# Substitutions in a minibinder against a Desmospora activa SUKH superfamily protein

The starting design, a 75-residue minibinder, laid two helices and their connecting loop against a SUKH superfamily protein from Desmospora activa.

Target sequence: MQWENGEKLDDHLIREMERYFGFRLPLDFVNVVKQYDGGRPVQYFFDYDRRKRVMFGELLSFNPNKKFNAVSAYGSLYEDEDIELPKELVPFALDPAGNLYCFDYSQDNIRPSVVFVDHEGSEDVDYICDTFTDLVNKLYLDR

Starting design: MKRKRKIKYILQILQYHADRVPIDNKDYLEQLVKSLERDMKRLGLPFQEFSGRNYSPEEVKEEMEDVIKQLEKLL

On the binder's first helix, Y9, Q12, I13 and Y16 covered a surface that included target F68, S76, L94 and G98. On the second, D27, Y28 and Q31 lay across target Y44, F45, M55 and P96, while R38 and R42 paired with target E120. All structures and effects described here were predicted by computation, and none was measured.

## Y16E

When it came to Y16E, predicted binding got worse. The tyrosine had hydrogen-bonded to target E58 and rested against E58, F68 and L94, whereas glutamate only grazed target K67. Losing the ring and placing an acid near E58 probably outweighed the contacts that binder Y28 gained.

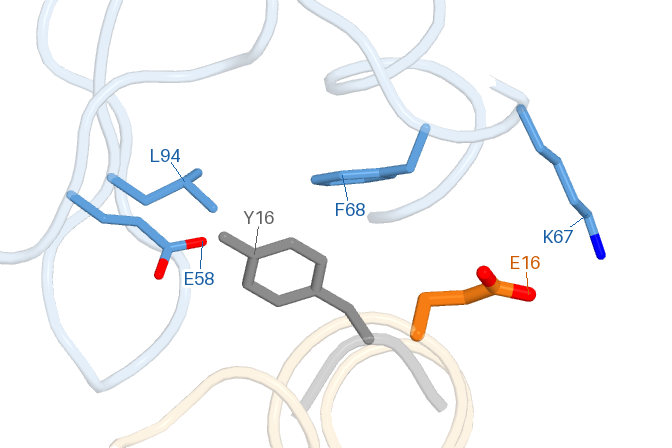
Y16E, with the old side chain in gray, the new one in orange and target E58, K67, F68 and L94 in blue. The close-ups each come from a single predicted structure, whose polar contacts are dashed; the text follows the consensus of the predictions, so the two can differ.

## R38M

R38M appeared inconsequential for predicted binding. Methionine gave up the salt bridge to target E120 and found no steady partner. Either that bridge was worth little, or a new one between binder R5 and target D80 offset its loss.

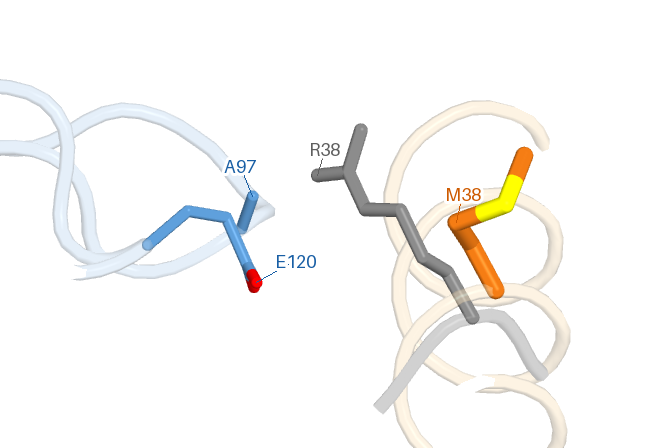
R38M beside target A97 and E120.

## K2R

Where K2R was made, computed affinity was preserved. Lysine, near the binder's amino terminus, had only brushed target D80 and E81. Arginine kept the positive charge and a similarly faint contact with D80.

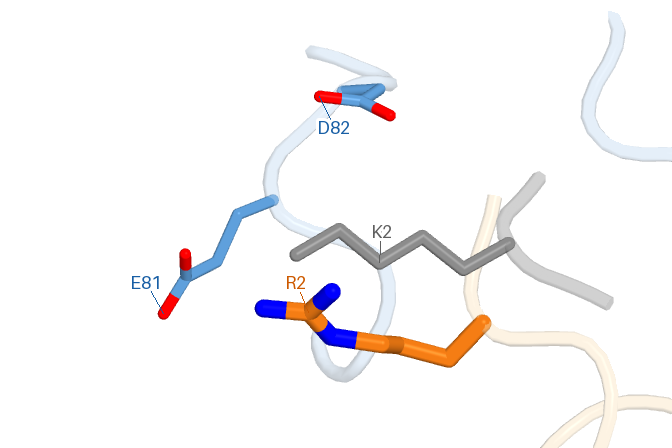
K2R with target E81 and D82.

## M1F

The M1F variant was predicted to bind about as tightly as the parent. Methionine had made glancing contact with target H119, and phenylalanine made none that lasted, leaving its aromatic surface unused.

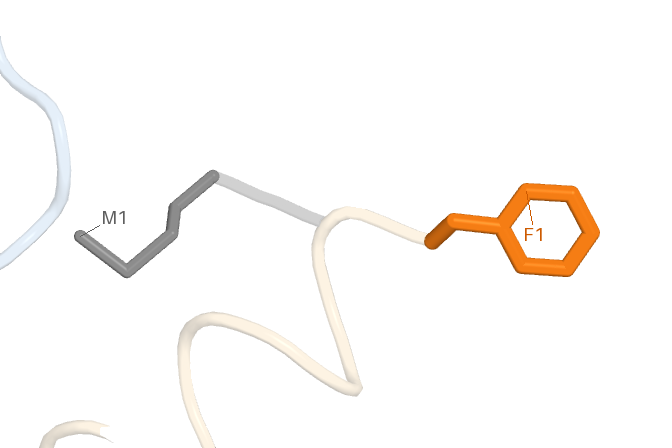
M1F, with the old binder laid onto the new pose and no target residue near enough to draw.

## N25Y

The modelled consequence of N25Y was preserved binding. In the binder's connecting loop, asparagine had touched and hydrogen-bonded to target Y44. Tyrosine spread over target R40, Y44 and M55 and bonded to the G57 backbone, while binder D24 paired with R40. Losses elsewhere may have cancelled these gains: binder Q12 and I13 left target F68, and binder P22 left R40.

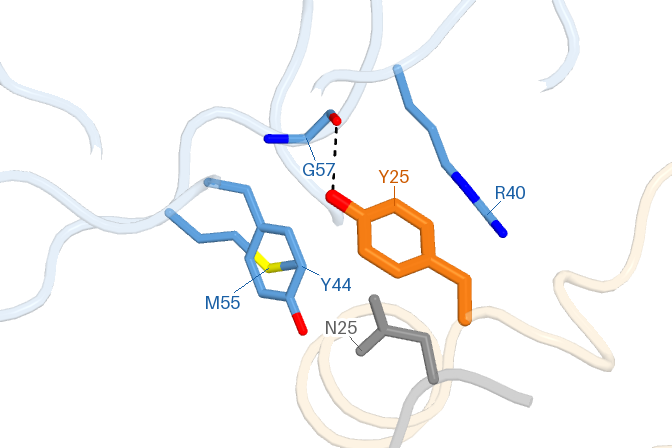
N25Y among target R40, Y44, M55 and G57.

## R5D

R5D amounted to a severe downgrade in predicted binding. Arginine, on the first helix, had leaned against target E81. The variant could not be placed reliably on the target, so its contacts were unknown, but repulsion between aspartate and the target's acidic E79, D80 and E81 was a plausible cause.

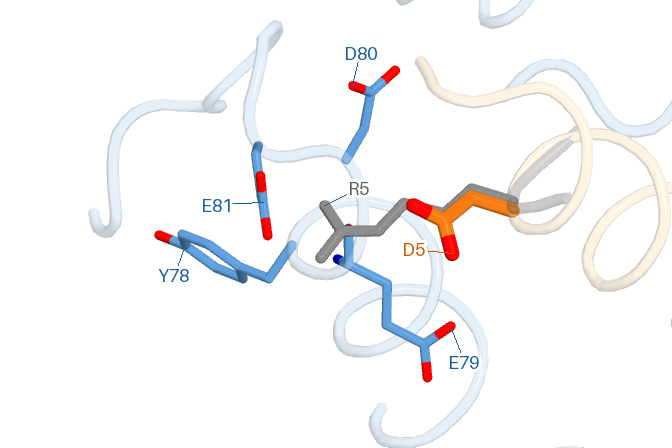
R5D laid onto the parent's pose, with target Y78, E79, D80 and E81.

## R5K

With R5K, predicted binding stayed where it was. Lysine exchanged the contact with target E81 for one with D80 and a hydrogen bond to the E79 backbone. Together with R5D, this suggested that charge mattered more here than the particular shape of arginine.

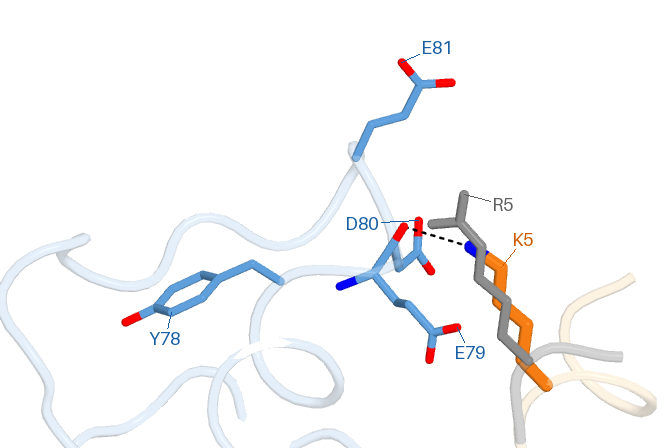
R5K beside target Y78, E79, D80 and E81.

## M1H

M1H seemed to make little difference to computed binding. Histidine lost the faint contact with target H119 and, like phenylalanine, held nothing steadily. Elsewhere, binder R5 gained a salt bridge to target D80, and binder Y28 came away from target G57.

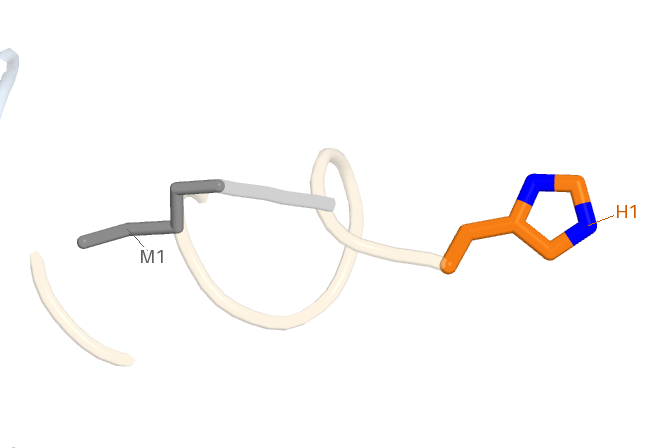
M1H, with the old binder superimposed on the new pose and no target residue within drawing range.

## N25D

Once N25D was made, predicted affinity slipped. Aspartate kept a hydrogen bond to target Y44 and added a salt bridge to R40, but no longer nestled against the Y44 ring. Binder D27 abandoned Y44 and paired with target R53, and binder Y28 lost target G57. The disturbance around Y44 may have cost more than the new ion pairs and added first-helix contacts returned.

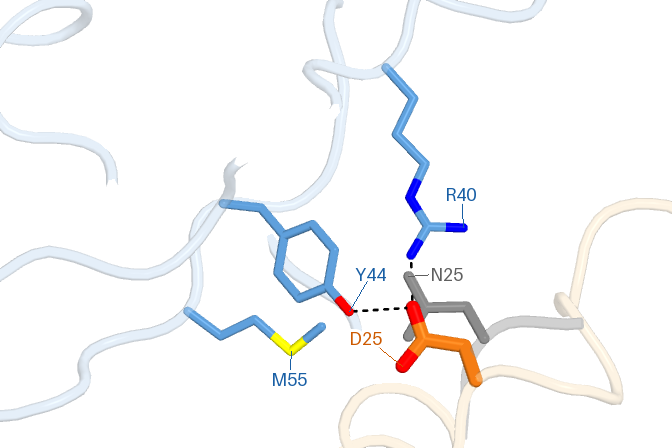
N25D with target R40, Y44 and M55.

## R20N

Taken alone, R20N was expected to bind more tightly than the parent. Arginine, on the first helix, had formed a salt bridge with target E58 and a hydrogen bond to the G38 backbone. Asparagine instead made a backbone hydrogen bond with target R40, while binder Y28 settled against E58 and binder Y9 reached target L77. The shorter side chain perhaps let these tyrosines seat more closely. This variant became the parent.

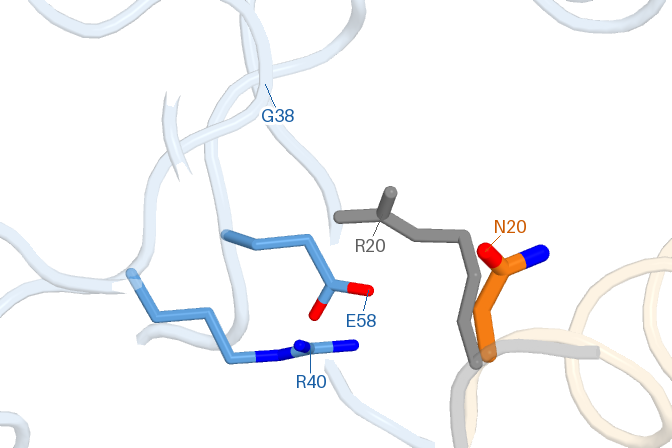
R20N near target G38, R40 and E58.

## D27Y

The predicted consequence of D27Y was greatly weakened binding. In the new parent, aspartate hydrogen-bonded to target Y44 and fitted against Y44, F45 and M55. Tyrosine retained only F45, and binder Y28 lost its packing against target E58. The ring was probably too bulky for a site that suited a short hydrogen-bond acceptor.

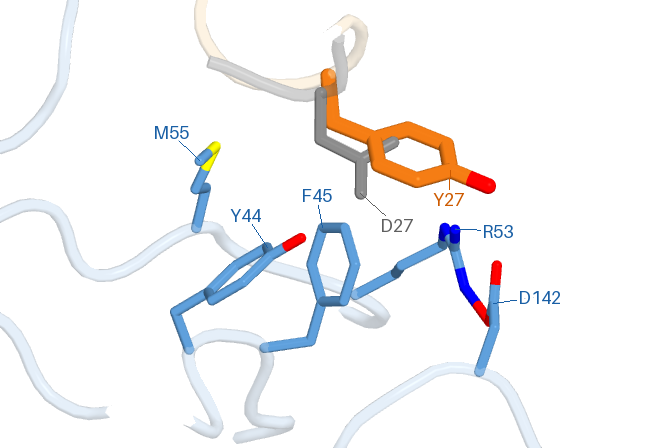
D27Y with target Y44, F45, R53, M55 and D142.

## N25M

N25M was a downgrade in modelled binding. Asparagine had rested on target Y44, but methionine made no stable contact, and binder Y28 again lost its packing with target E58. Packing on Y44 may have been what this position contributed, since tyrosine had kept it in the earlier parent, whereas aspartate and methionine both lost it.

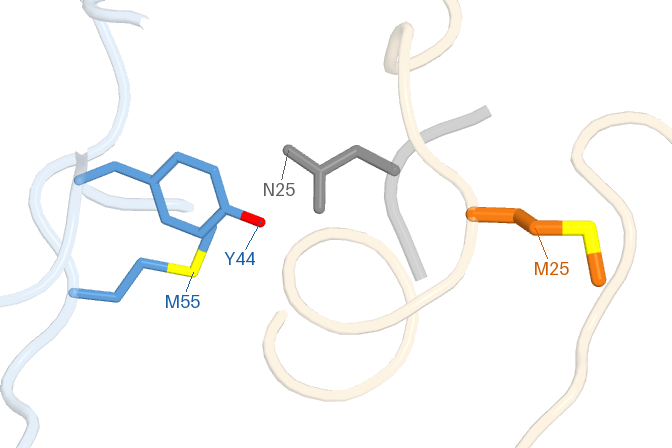
N25M beside target Y44 and M55.

## Y9G

As for Y9G, predicted binding got far worse. Tyrosine had lain against target L77, G98 and H119 and hydrogen-bonded to the G98 backbone. Glycine scarcely reached L77, and the packing of binder Y28 on target E58 also went. Removing the side chain likely left a gap at the interface and may have loosened the first helix.

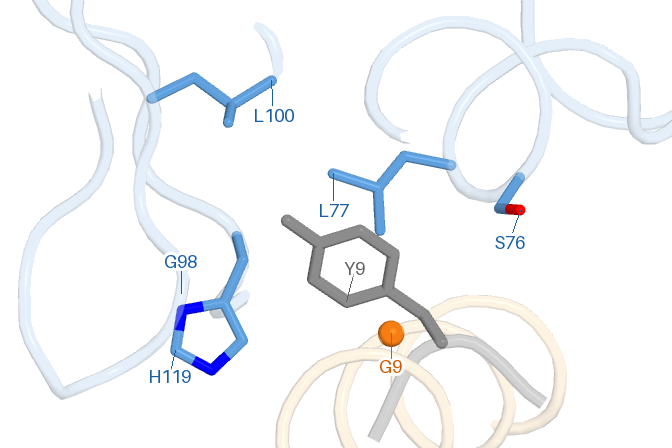
Y9G among target S76, L77, G98, L100 and H119.

## Y28N

Y28N appeared highly detrimental to computed binding. Tyrosine had spanned target M55, G57, E58 and P96, with a hydrogen bond to E58. Asparagine reached only P96, and binder N20 and P22 both lost hold of target R40. The ring therefore seemed both to fill this site and to help position the neighbouring loop.

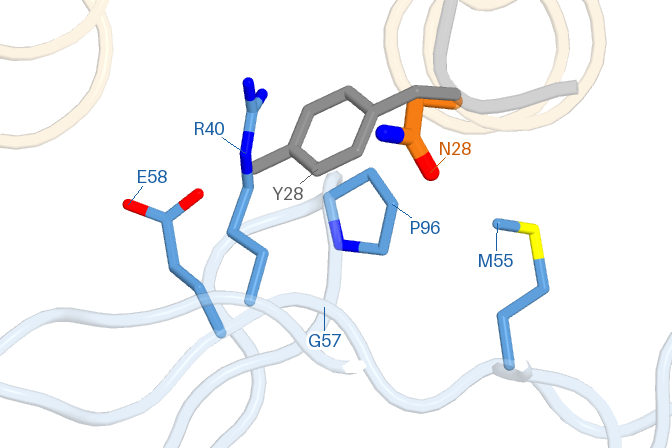
Y28N with target R40, M55, G57, E58 and P96.

## S35G

Where S35G was made, predicted affinity climbed. Serine, on the second helix, had pressed against target A97, which glycine only skimmed. Meanwhile binder Y16 gained packing on target L94, and binder R38 formed a salt bridge with target D118. Glycine usually costs a helix some stability, but here the missing side chain may have allowed a better overall fit. This variant, which retained R20N, became the parent.

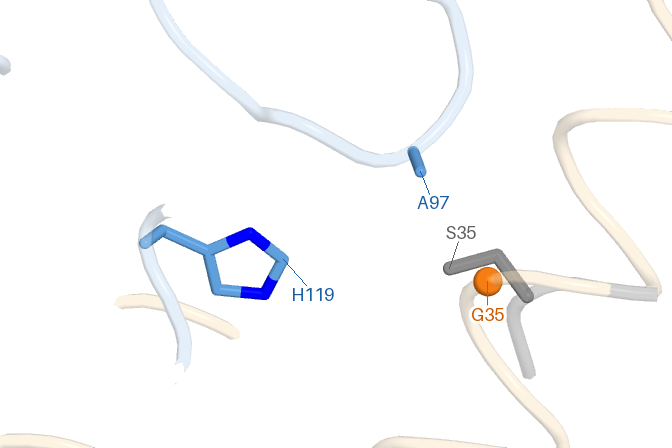
S35G beside target A97 and H119.

## I13H

The I13H variant was predicted to bind less tightly than the parent. Isoleucine had bridged target F68 and G98. Histidine kept G98 and added a hydrogen bond to the target's A97 backbone, but lost F68. The polar bond apparently did not repay the loss of nonpolar contact with that ring.

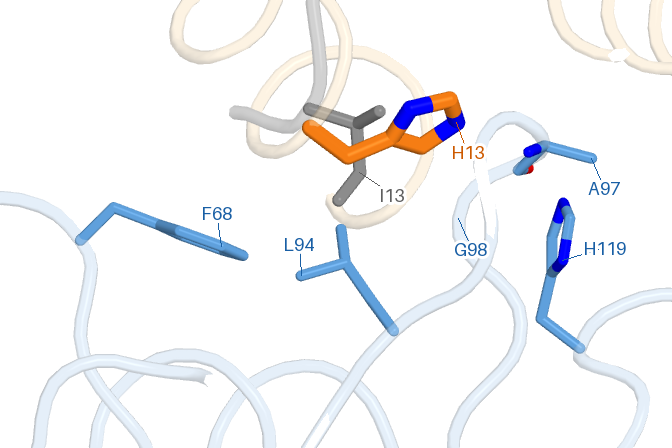
I13H among target F68, L94, A97, G98 and H119.

## The final design

The best design was R20N/S35G. Its predicted binding was far better than that of the starting design, and its interface was modelled with confidence.

Final sequence: MKRKRKIKYILQILQYHADNVPIDNKDYLEQLVKGLERDMKRLGLPFQEFSGRNYSPEEVKEEMEDVIKQLEKLL

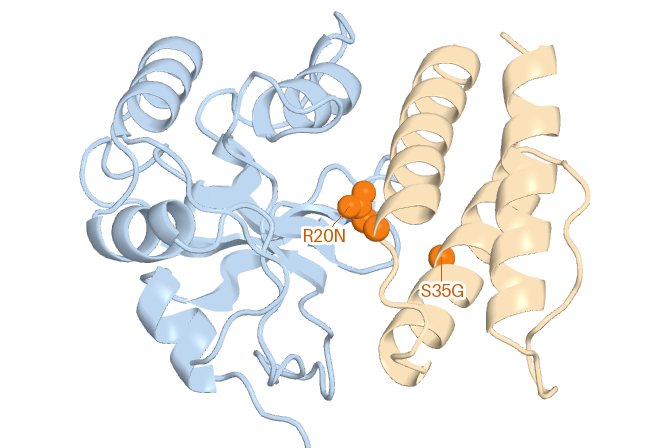
The whole final complex, with the target in pale blue, the binder in pale orange and the R20N/S35G positions as orange spheres.

## What this target wants from a binder

The predictions favored an interface carried by binder Y9, Y16 and Y28, each combining ring packing with a hydrogen bond: Y9 to the backbone of target G98, and the other two to target E58. They also favored a short acceptor at binder position 27, facing target Y44, and a nonpolar side chain at 13, against target F68. Binder position 25 accepted asparagine or tyrosine, both of which lay against Y44.

Around this core, the models preferred a positive charge at binder position 5, asparagine over arginine at 20, and glycine over serine at 35. Binder positions 1, 2 and 38 tolerated the substitutions tried. The predictions argued against an acid at 5, 16 or 25, methionine at 25, histidine at 13, a bulky ring at 27, and shrinking any of the three interface tyrosines. A new salt bridge or hydrogen bond was no assurance of better predicted binding when existing packing was lost along the way.